A tyrosine on one strand of the target lies within reach of two loops of the binder, one meeting its backbone while the other rests against it. The target is a DUF3081 domain-containing protein from unclassified Caudoviricetes, possibly shown as a single domain, and the binder is a nanobody. Every structure and outcome described here is a computational prediction, untested by experiment.

Target sequence: MREQLLKLLNRFIYGTEELHTTGEGDSEIWTIISTHREKTLVTVEFQKHRIYLYNHLGDKYYFDHPETEAELGNLVTFIITTKR

Starting nanobody: QVQLQESGGGLVQAGGSLRLSCAASGSSIVVINTGWYRQAPGKQRELLASIQALGFTDYADSVKDRFTISRDNAKNTVYLQINSLKPEDTAVYYCNSLIARRGSGPRYYWGQGTQVTVSS

In silico complex, binder last:
């Protein structure tokens, strides 16, 4: 599911934004940044039992690892909505 | 706390129209998707239309030519425009939204319902 999530997210990364990945497995972190605003828009932290998401204000949200295409779509939708 | 509230129901003549609203309220929420349902007396609740925050919509075949779902993300509100109403559209209309809240995971919330009554 993680590779599919990355593929879907990349469809919504605009030319003034970048998606960076660091770490692996249960310590992998993704960041979406705005290059023209010079700030982080979303941080996605992958943990063993769930995914944590942080918006640009530092508000923390929790998601289960997606097990269906619908759950994956909901996660993508949240990330793209929150990065705005 | 997170709440969903429907509004815009009422009594309307056959052939008429109504716009139903589903407003989400709560601190630091993100509405991910919303579905509109209806339930007539003695019948099961049926899905009519859904919309995701990114704009994808889906409709039940029975209503897709008459109903339109839309959203205003700034107001956390989803609308259902119901046109060419028939007596068989008489029901309680409900919205159901998947909402993520700060400090929590996403959960489904139901509104309390709004009555639509179509007279001939």
């Amino acid at each position: 599911m993680r590779e599919q999530l990355l593929k879907l997210l990349n469809r919504f990364i605009y030319g003034t934004e970048e998606l960076h990945t660091t770490g692996e497995g249960d310590s992998e972190i993704w960041t979406i940044i705005s290059t023209h605003r010079e700030k982080t828009l979303v941080t996605v932290e992958f943990q063993k039992h769930r995914i944590y998401l942080y918006n640009h204000l530092g508000d923390k949200y929790y998601f289960d690892h997606p097990e269906t295409e619908a759950e994956l779509g909901n996660l993508v939708t949240f990330i793209i909505t929150t990065k705005r | 706390q997170v709440q969903l509230q429907e509004s815009g129901g009422g009594l309307v003549q056959a052939g008429g129209s109504l716009r139903l609203s589903c407003a989400a309220s709560g601190s630091s929420i993100v509405v991910i998707n919303t579905g509109w349902y209806r339930q007539a007396p003695g019948k099961q609740r049926e899905l009519l239309a859904s919309i995701q925050a990114l704009g994808f919509t889906d409709y039940a075949d029975s209503v897709k030519d008459r109903f339109t779902i839309s959203r205003d993300n700034a107001k956390n509100t989803v609308y259902l425009q119901i046109n060419s109403l028939k007596p068989e559209d008489t029901a309680v209309y409900y919205c159901n939204s998947l909402i993520a809240r700060r400090g929590s995971g996403p959960r489904y919330y139901w509104g309390q319902g709004t009555q639509v009554t179509v007279s001939s």

Residues are numbered sequentially along each chain, without an antibody numbering scheme. The tyrosine is the target's Y61, in a strand running from D59 to F63, beside a helical surface that includes N74, T77, F78 and T81. The nanobody's CDR3 follows the strand, CDR1 spans strand and helix, and CDR2 reaches the target's F12, T77 and I80. Each variant is compared with the parent sequence, the best design up to that point, and all edits are in the nanobody.

## Variant 1: I32T and R102Y

With I32T in CDR1 and R102Y in CDR3, the variant scores far below the parent sequence. In the parent, I32 nestles among the target's F63, N74, T77 and F78, while R102 lies against Y61 and forms a salt bridge with D59. Threonine brings a hydroxyl into a partly aromatic patch, and tyrosine gives up the positive charge. The variant cannot be placed reliably on the target, and either edit could be responsible. Both are discarded.

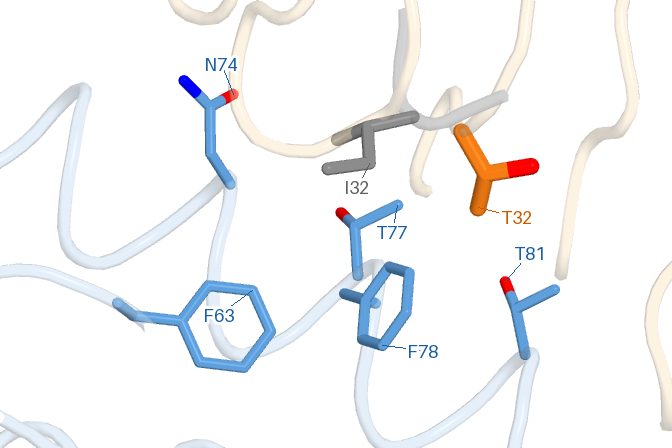
I32T near the target's F63, N74, T77, F78 and T81, with the old side chain in gray, the new one in orange and target residues in blue. Here and below, any dashes link polar atoms that lie close in one sampled model; some don't hold up in repeat predictions, and the text doesn't count them.

## Variant 2: R101W and S104I

The CDR3 edits R101W and S104I make the modelled interface deteriorate sharply. The parent's R101 only grazes the target's Y61, whereas S104 is hydrogen-bonded to Y62, backbone to backbone. The variant has no dependable binding mode, so its contacts cannot show which of the two bulky hydrophobic residues is at fault. Neither is kept.

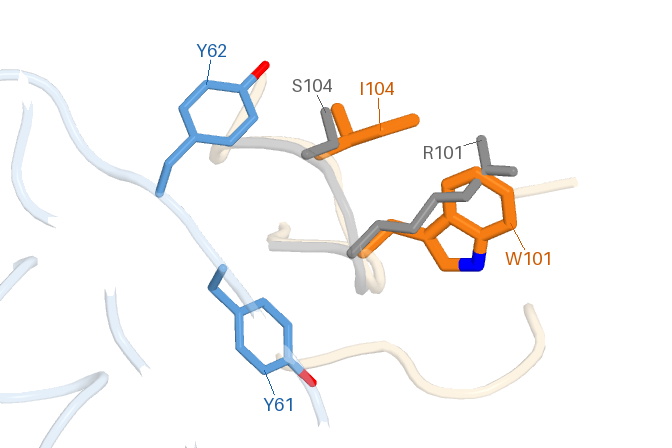
R101W and S104I beside the target's Y61 and Y62.

## Variant 3: N33V

N33V, in CDR1, scores about level with the parent sequence. Asparagine makes a hydrogen bond to the target's N74, which the nonpolar valine side chain cannot do, and only a faint contact remains. That bond appears to contribute little overall. The parent is unchanged.

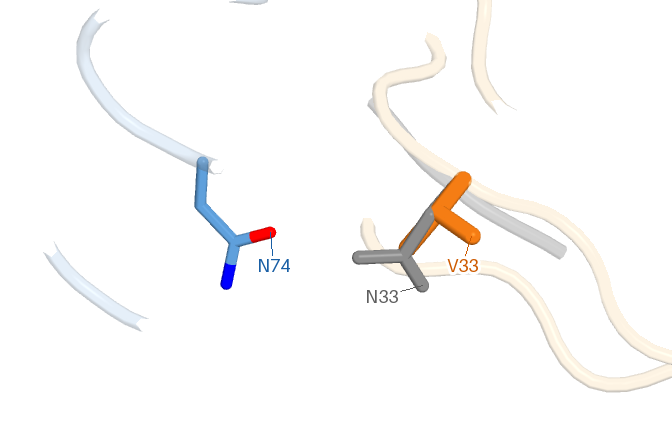
N33V next to the target's N74.

## Variant 4: A100L

Introducing A100L into CDR3 puts the variant far below the parent sequence. The alanine's methyl group sits against the target's Y61 and F78, where strand and helix meet. Leucine suits aromatic neighbours chemically, but no convincing pose emerges with it, which suggests that there is too little room. Alanine stays.

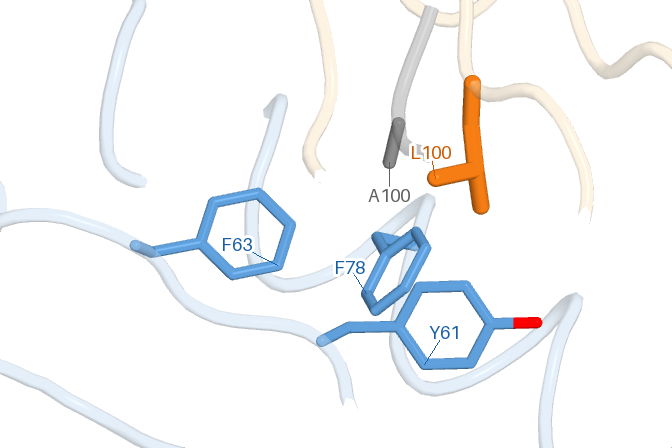
A100L among the target's Y61, F63 and F78.

## Variant 5: S104I

On its own, S104I causes a large deterioration of the modelled interface. Serine's backbone bond to the target's Y62 gives way to a complex with no reliable arrangement. Isoleucine branches close to the main chain and may crowd the loop where it approaches the strand. This edit is enough to account for variant 2, leaving the effect of R101W unknown, and it is dropped.

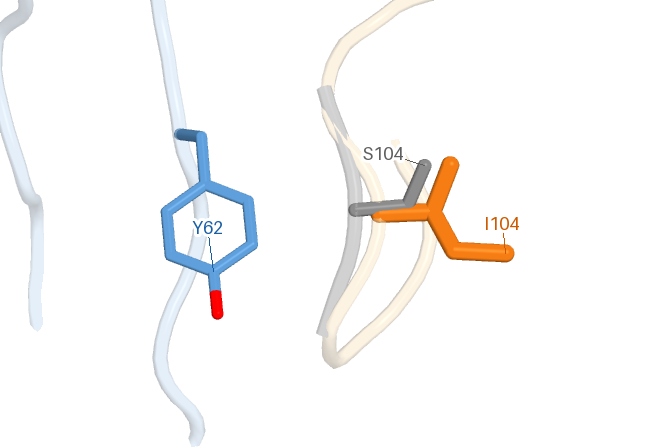
S104I beside the target's Y62.

## Variant 6: S104G

With S104G, the modelled interface improves. Glycine keeps the backbone hydrogen bond to the target's Y62, although the nanobody's R102 loses its contact with Y61. No added contact explains the gain. Having no side chain, glycine may let the loop settle against the strand with less strain, consistent with the result for isoleucine. S104G enters the parent sequence.

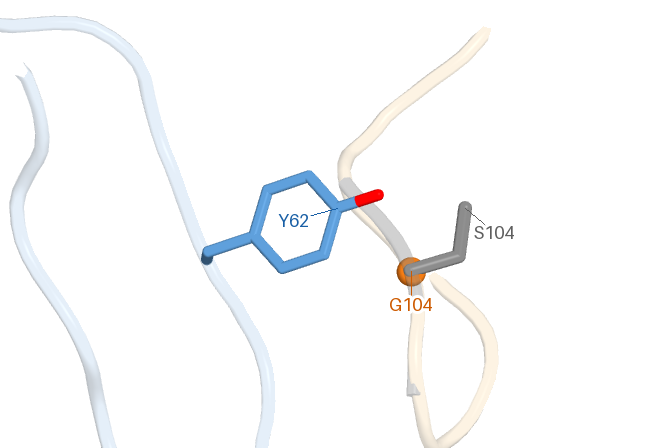
S104G beside the target's Y62.

## Variant 7: A100W

The A100W variant scores far below its parent. Alanine here rests against the target's F78, and with tryptophan the nanobody finds no trustworthy position. As with leucine, the likely difficulty is size: an aromatic neighbour is of little use if the new ring has no space to occupy. The edit is set aside.

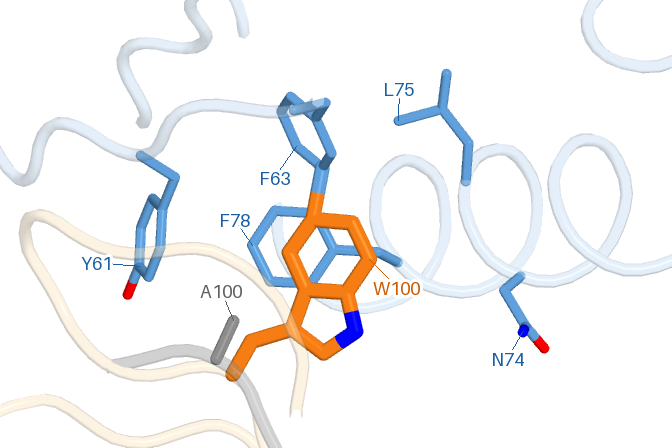
A100W with the target's Y61, F63, N74, L75 and F78.

## Variant 8: V30I and R101P

Combining V30I in CDR1 with R101P in CDR3 makes the modelled interface deteriorate. Isoleucine meets the same target residues as valine, namely Y61, F78 and T81, and proline brushes Y61 as lightly as arginine does. The contacts therefore leave the decline unexplained. Extra bulk at 30 or a stiffer backbone at 101 could contribute, and neither edit is carried forward.

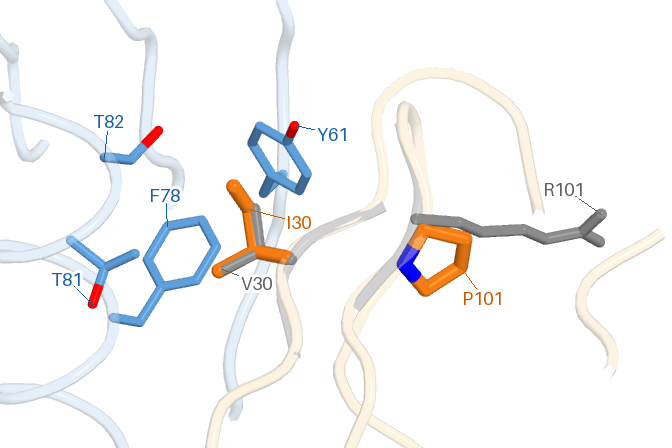
V30I and R101P near the target's Y61, F78, T81 and T82.

## Variant 9: R102A and G105Y

R102A and G105Y, both in CDR3, together score above the parent sequence. Alanine gives up the salt bridge to the target's D59 but still touches that residue and also meets Y61. Where glycine hardly reaches Y62, tyrosine lies against the target's Y62, F63 and D64 and hydrogen-bonds to R50. The nanobody's S28 also gains a hydrogen bond to D59. Wider coverage of the strand plausibly outweighs the lost charge pair, though the credit cannot be divided between the edits. Both join the parent sequence.

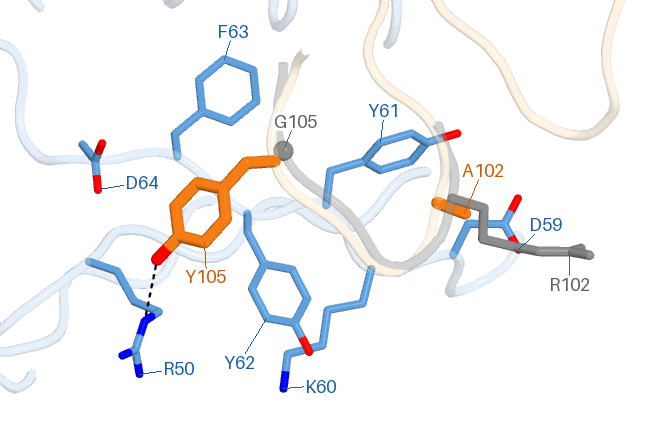
R102A and G105Y along the target's R50 and D59 to D64.

## Variant 10: Y105L

Y105L leaves the modelled interface about as good as before. Leucine keeps the contacts with the target's Y62 and F63, loses D64, and touches R50 without hydrogen-bonding to it. Covering this surface with a sizeable side chain thus seems to matter more than the tyrosine hydroxyl. With no gain from the change, tyrosine remains.

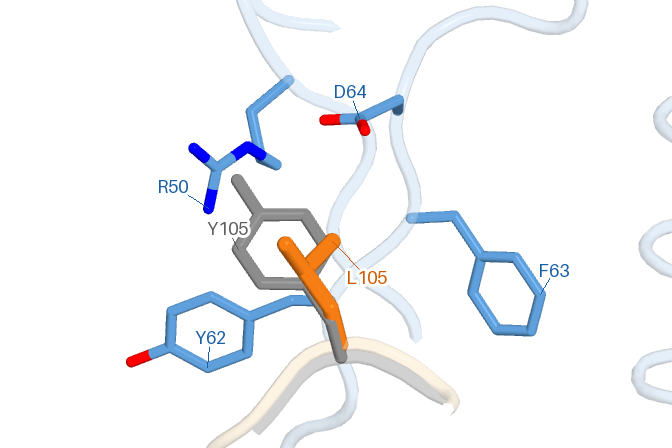
Y105L with the target's R50, Y62, F63 and D64.

## Variant 11: A102K and Y105G

The pair A102K and Y105G scores below the parent sequence. Lysine restores a salt bridge to the target's D59 but loses Y61, and the nanobody's S28 no longer bonds to D59. Glycine reduces the broad contact at 105 to a slight touch on Y62. This nearly reverses variant 9 and again suggests that the charge pair is worth less than the contacts lost, without isolating either position. Both edits are discarded.

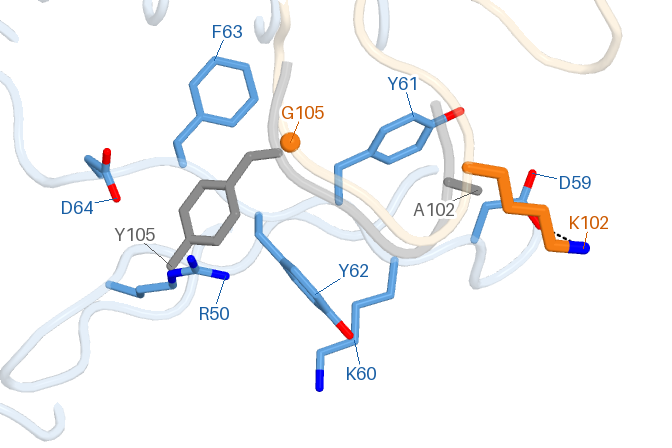
A102K and Y105G along the target's R50 and D59 to D64.

## Variant 12: L54Q

In CDR2, L54Q scores much the same as the parent sequence. Leucine leans on the target's F12, whereas glutamine lies against T77 and hydrogen-bonds to it. A polar contact apparently compensates for a hydrophobic one on this part of the helical surface. The parent keeps leucine.

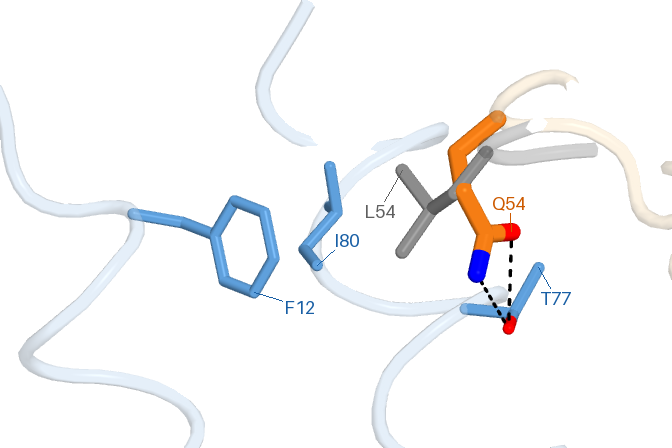
L54Q near the target's F12, T77 and I80.

## Variant 13: G103K and Y105P

When G103K and Y105P are made in CDR3, the modelled interface deteriorates greatly. Lysine preserves glycine's backbone bond to the target's K60, but proline retains only Y62 of the tyrosine's partners. The nanobody's A100 also loses Y61, and A102 loses both D59 and Y61, so the disturbance extends along the loop. Proline's rigidity or a positive charge close to K60 might be involved, but the two cannot be separated. Neither edit is retained.

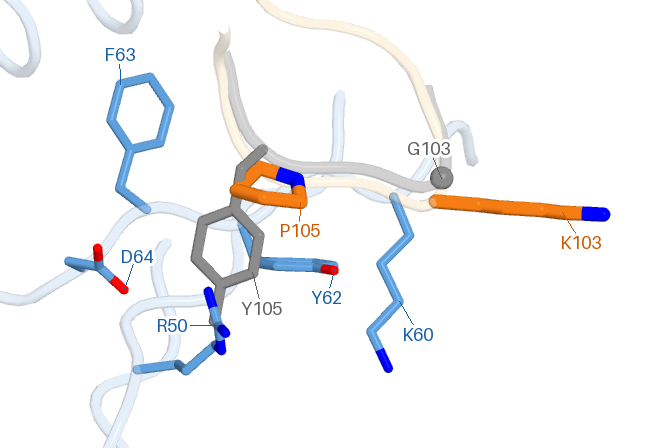
G103K and Y105P with the target's R50, K60, Y62, F63 and D64.

## Variant 14: V30A and G104A

A variant carrying V30A and G104A falls below the parent sequence. Shortening residue 30 keeps the contact with the target's F78 but loses T81, while alanine at 104 maintains the backbone bond to Y62. Less coverage of the helix could explain the decline, as could a side chain at 104, where both serine and isoleucine fare worse than glycine. The parent stands.

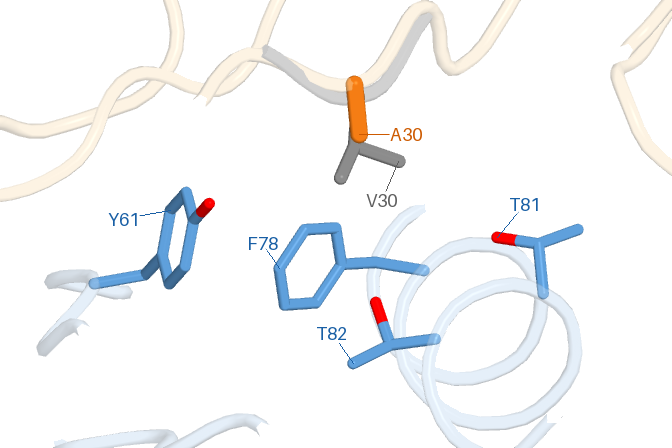
V30A near the target's Y61, F78, T81 and T82.

## Variant 15: A100P

A100P scores far below the parent sequence. Proline still meets the target's Y61 and F78, and the nanobody's Y105 even gains a hydrogen bond to D64. However, its S28 loses the bonds to both D59 and the Y61 backbone, and A102 parts from D59. Proline adds bulk and constrains the main chain, so this tight position probably passes the disturbance on to both loops. Alanine is kept.

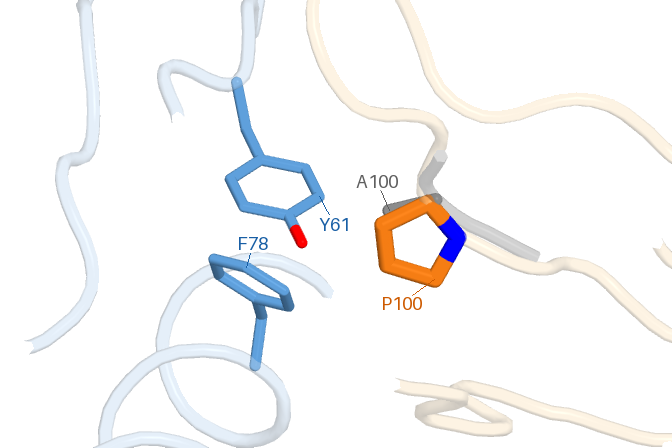
A100P beside the target's Y61 and F78.

## Variant 16: N33T

The modelled interface improves with N33T. Asparagine's hydrogen bond to the target's N74 is lost, and threonine makes only marginal contact there, so the contacts do not explain the gain. Valine, of similar shape, is neutral in an earlier parent; the hydroxyl or the changed background may make the difference. N33T is carried into the parent sequence.

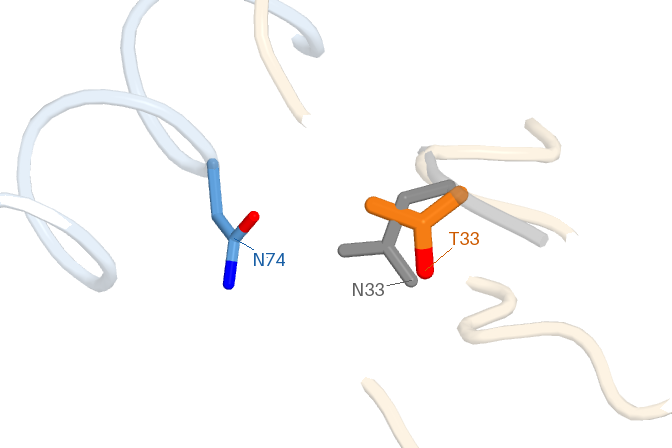
N33T next to the target's N74.

## Variant 17: G103I

With G103I alone, the variant scores below the parent sequence. The backbone hydrogen bond to the target's K60 persists, and isoleucine gains no new partner. The loop may prefer a conformation that glycine adopts more easily, which would also fit variant 13, although the contacts do not show this. Glycine is retained.

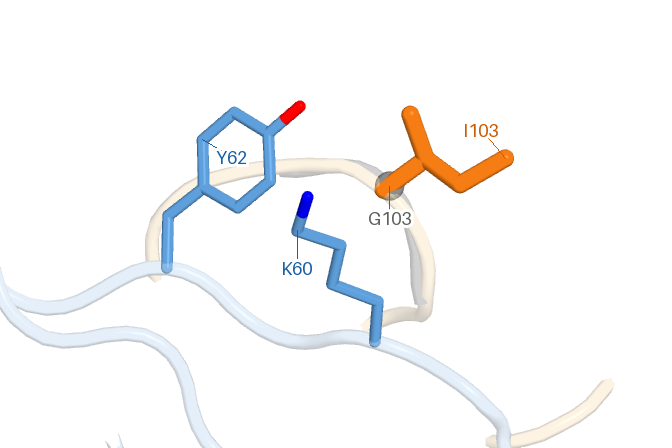
G103I with the target's K60 and Y62.

## Variant 18: I29S and A102P

I29S in CDR1 and A102P in CDR3 produce no appreciable change in the modelled interface. The isoleucine only skims the target's Y61, and serine has no consistent partner. Proline meets D59 and Y61 just as alanine does. The pair appears to be tolerated because it leaves the main contacts in place, but it is not adopted.

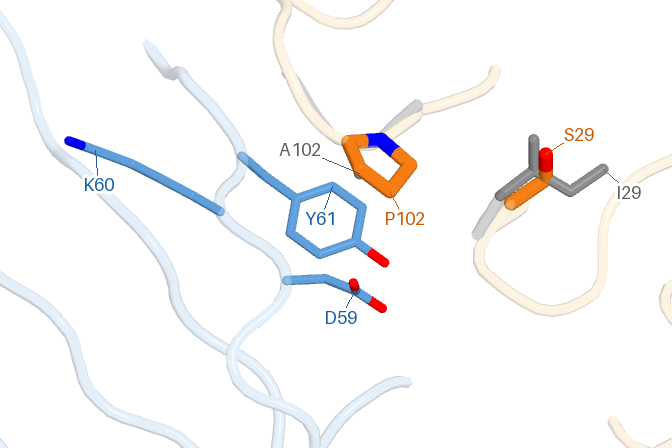
I29S and A102P near the target's D59, K60 and Y61.

## What the target favors

The best design is variant 16, which carries N33T, R102A, S104G and G105Y. It scores far above the starting nanobody, and its interface is predicted with confidence.

Final nanobody: QVQLQESGGGLVQAGGSLRLSCAASGSSIVVITTGWYRQAPGKQRELLASIQALGFTDYADSVKDRFTISRDNAKNTVYLQINSLKPEDTAVYYCNSLIARAGGYPRYYWGQGTQVTVSS

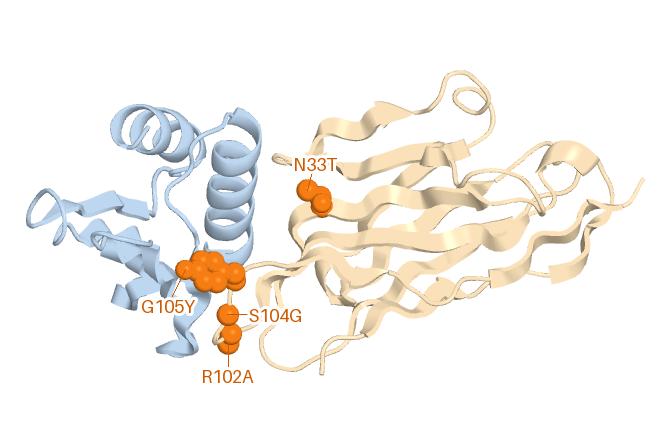
The whole final complex, with the target in pale blue, the nanobody in pale orange and side chains that differ from the start as orange spheres.

The predictions favor a CDR3 that follows the target's strand closely, with the backbones of G103 and G104 bonded to the target's K60 and Y62. Glycine is preferred at both positions, and alanine at 100, against the target's Y61 and F78. A compact residue at 102 is compatible with the best results, and a salt bridge to D59 is dispensable. Position 105 has room for tyrosine or leucine to cover the target's Y62 and F63.

In CDR1, the favored design has S28 bonded to the target's D59 and Y61, with hydrophobic V30 and I32 against F78 and its neighbours, although none of these three is tested alone. Threonine is preferred at 33, and CDR2 accepts leucine or glutamine at 54. The clearest things to avoid, according to the predictions, are larger residues or proline at 100 and bulky branched side chains at 103 or 104.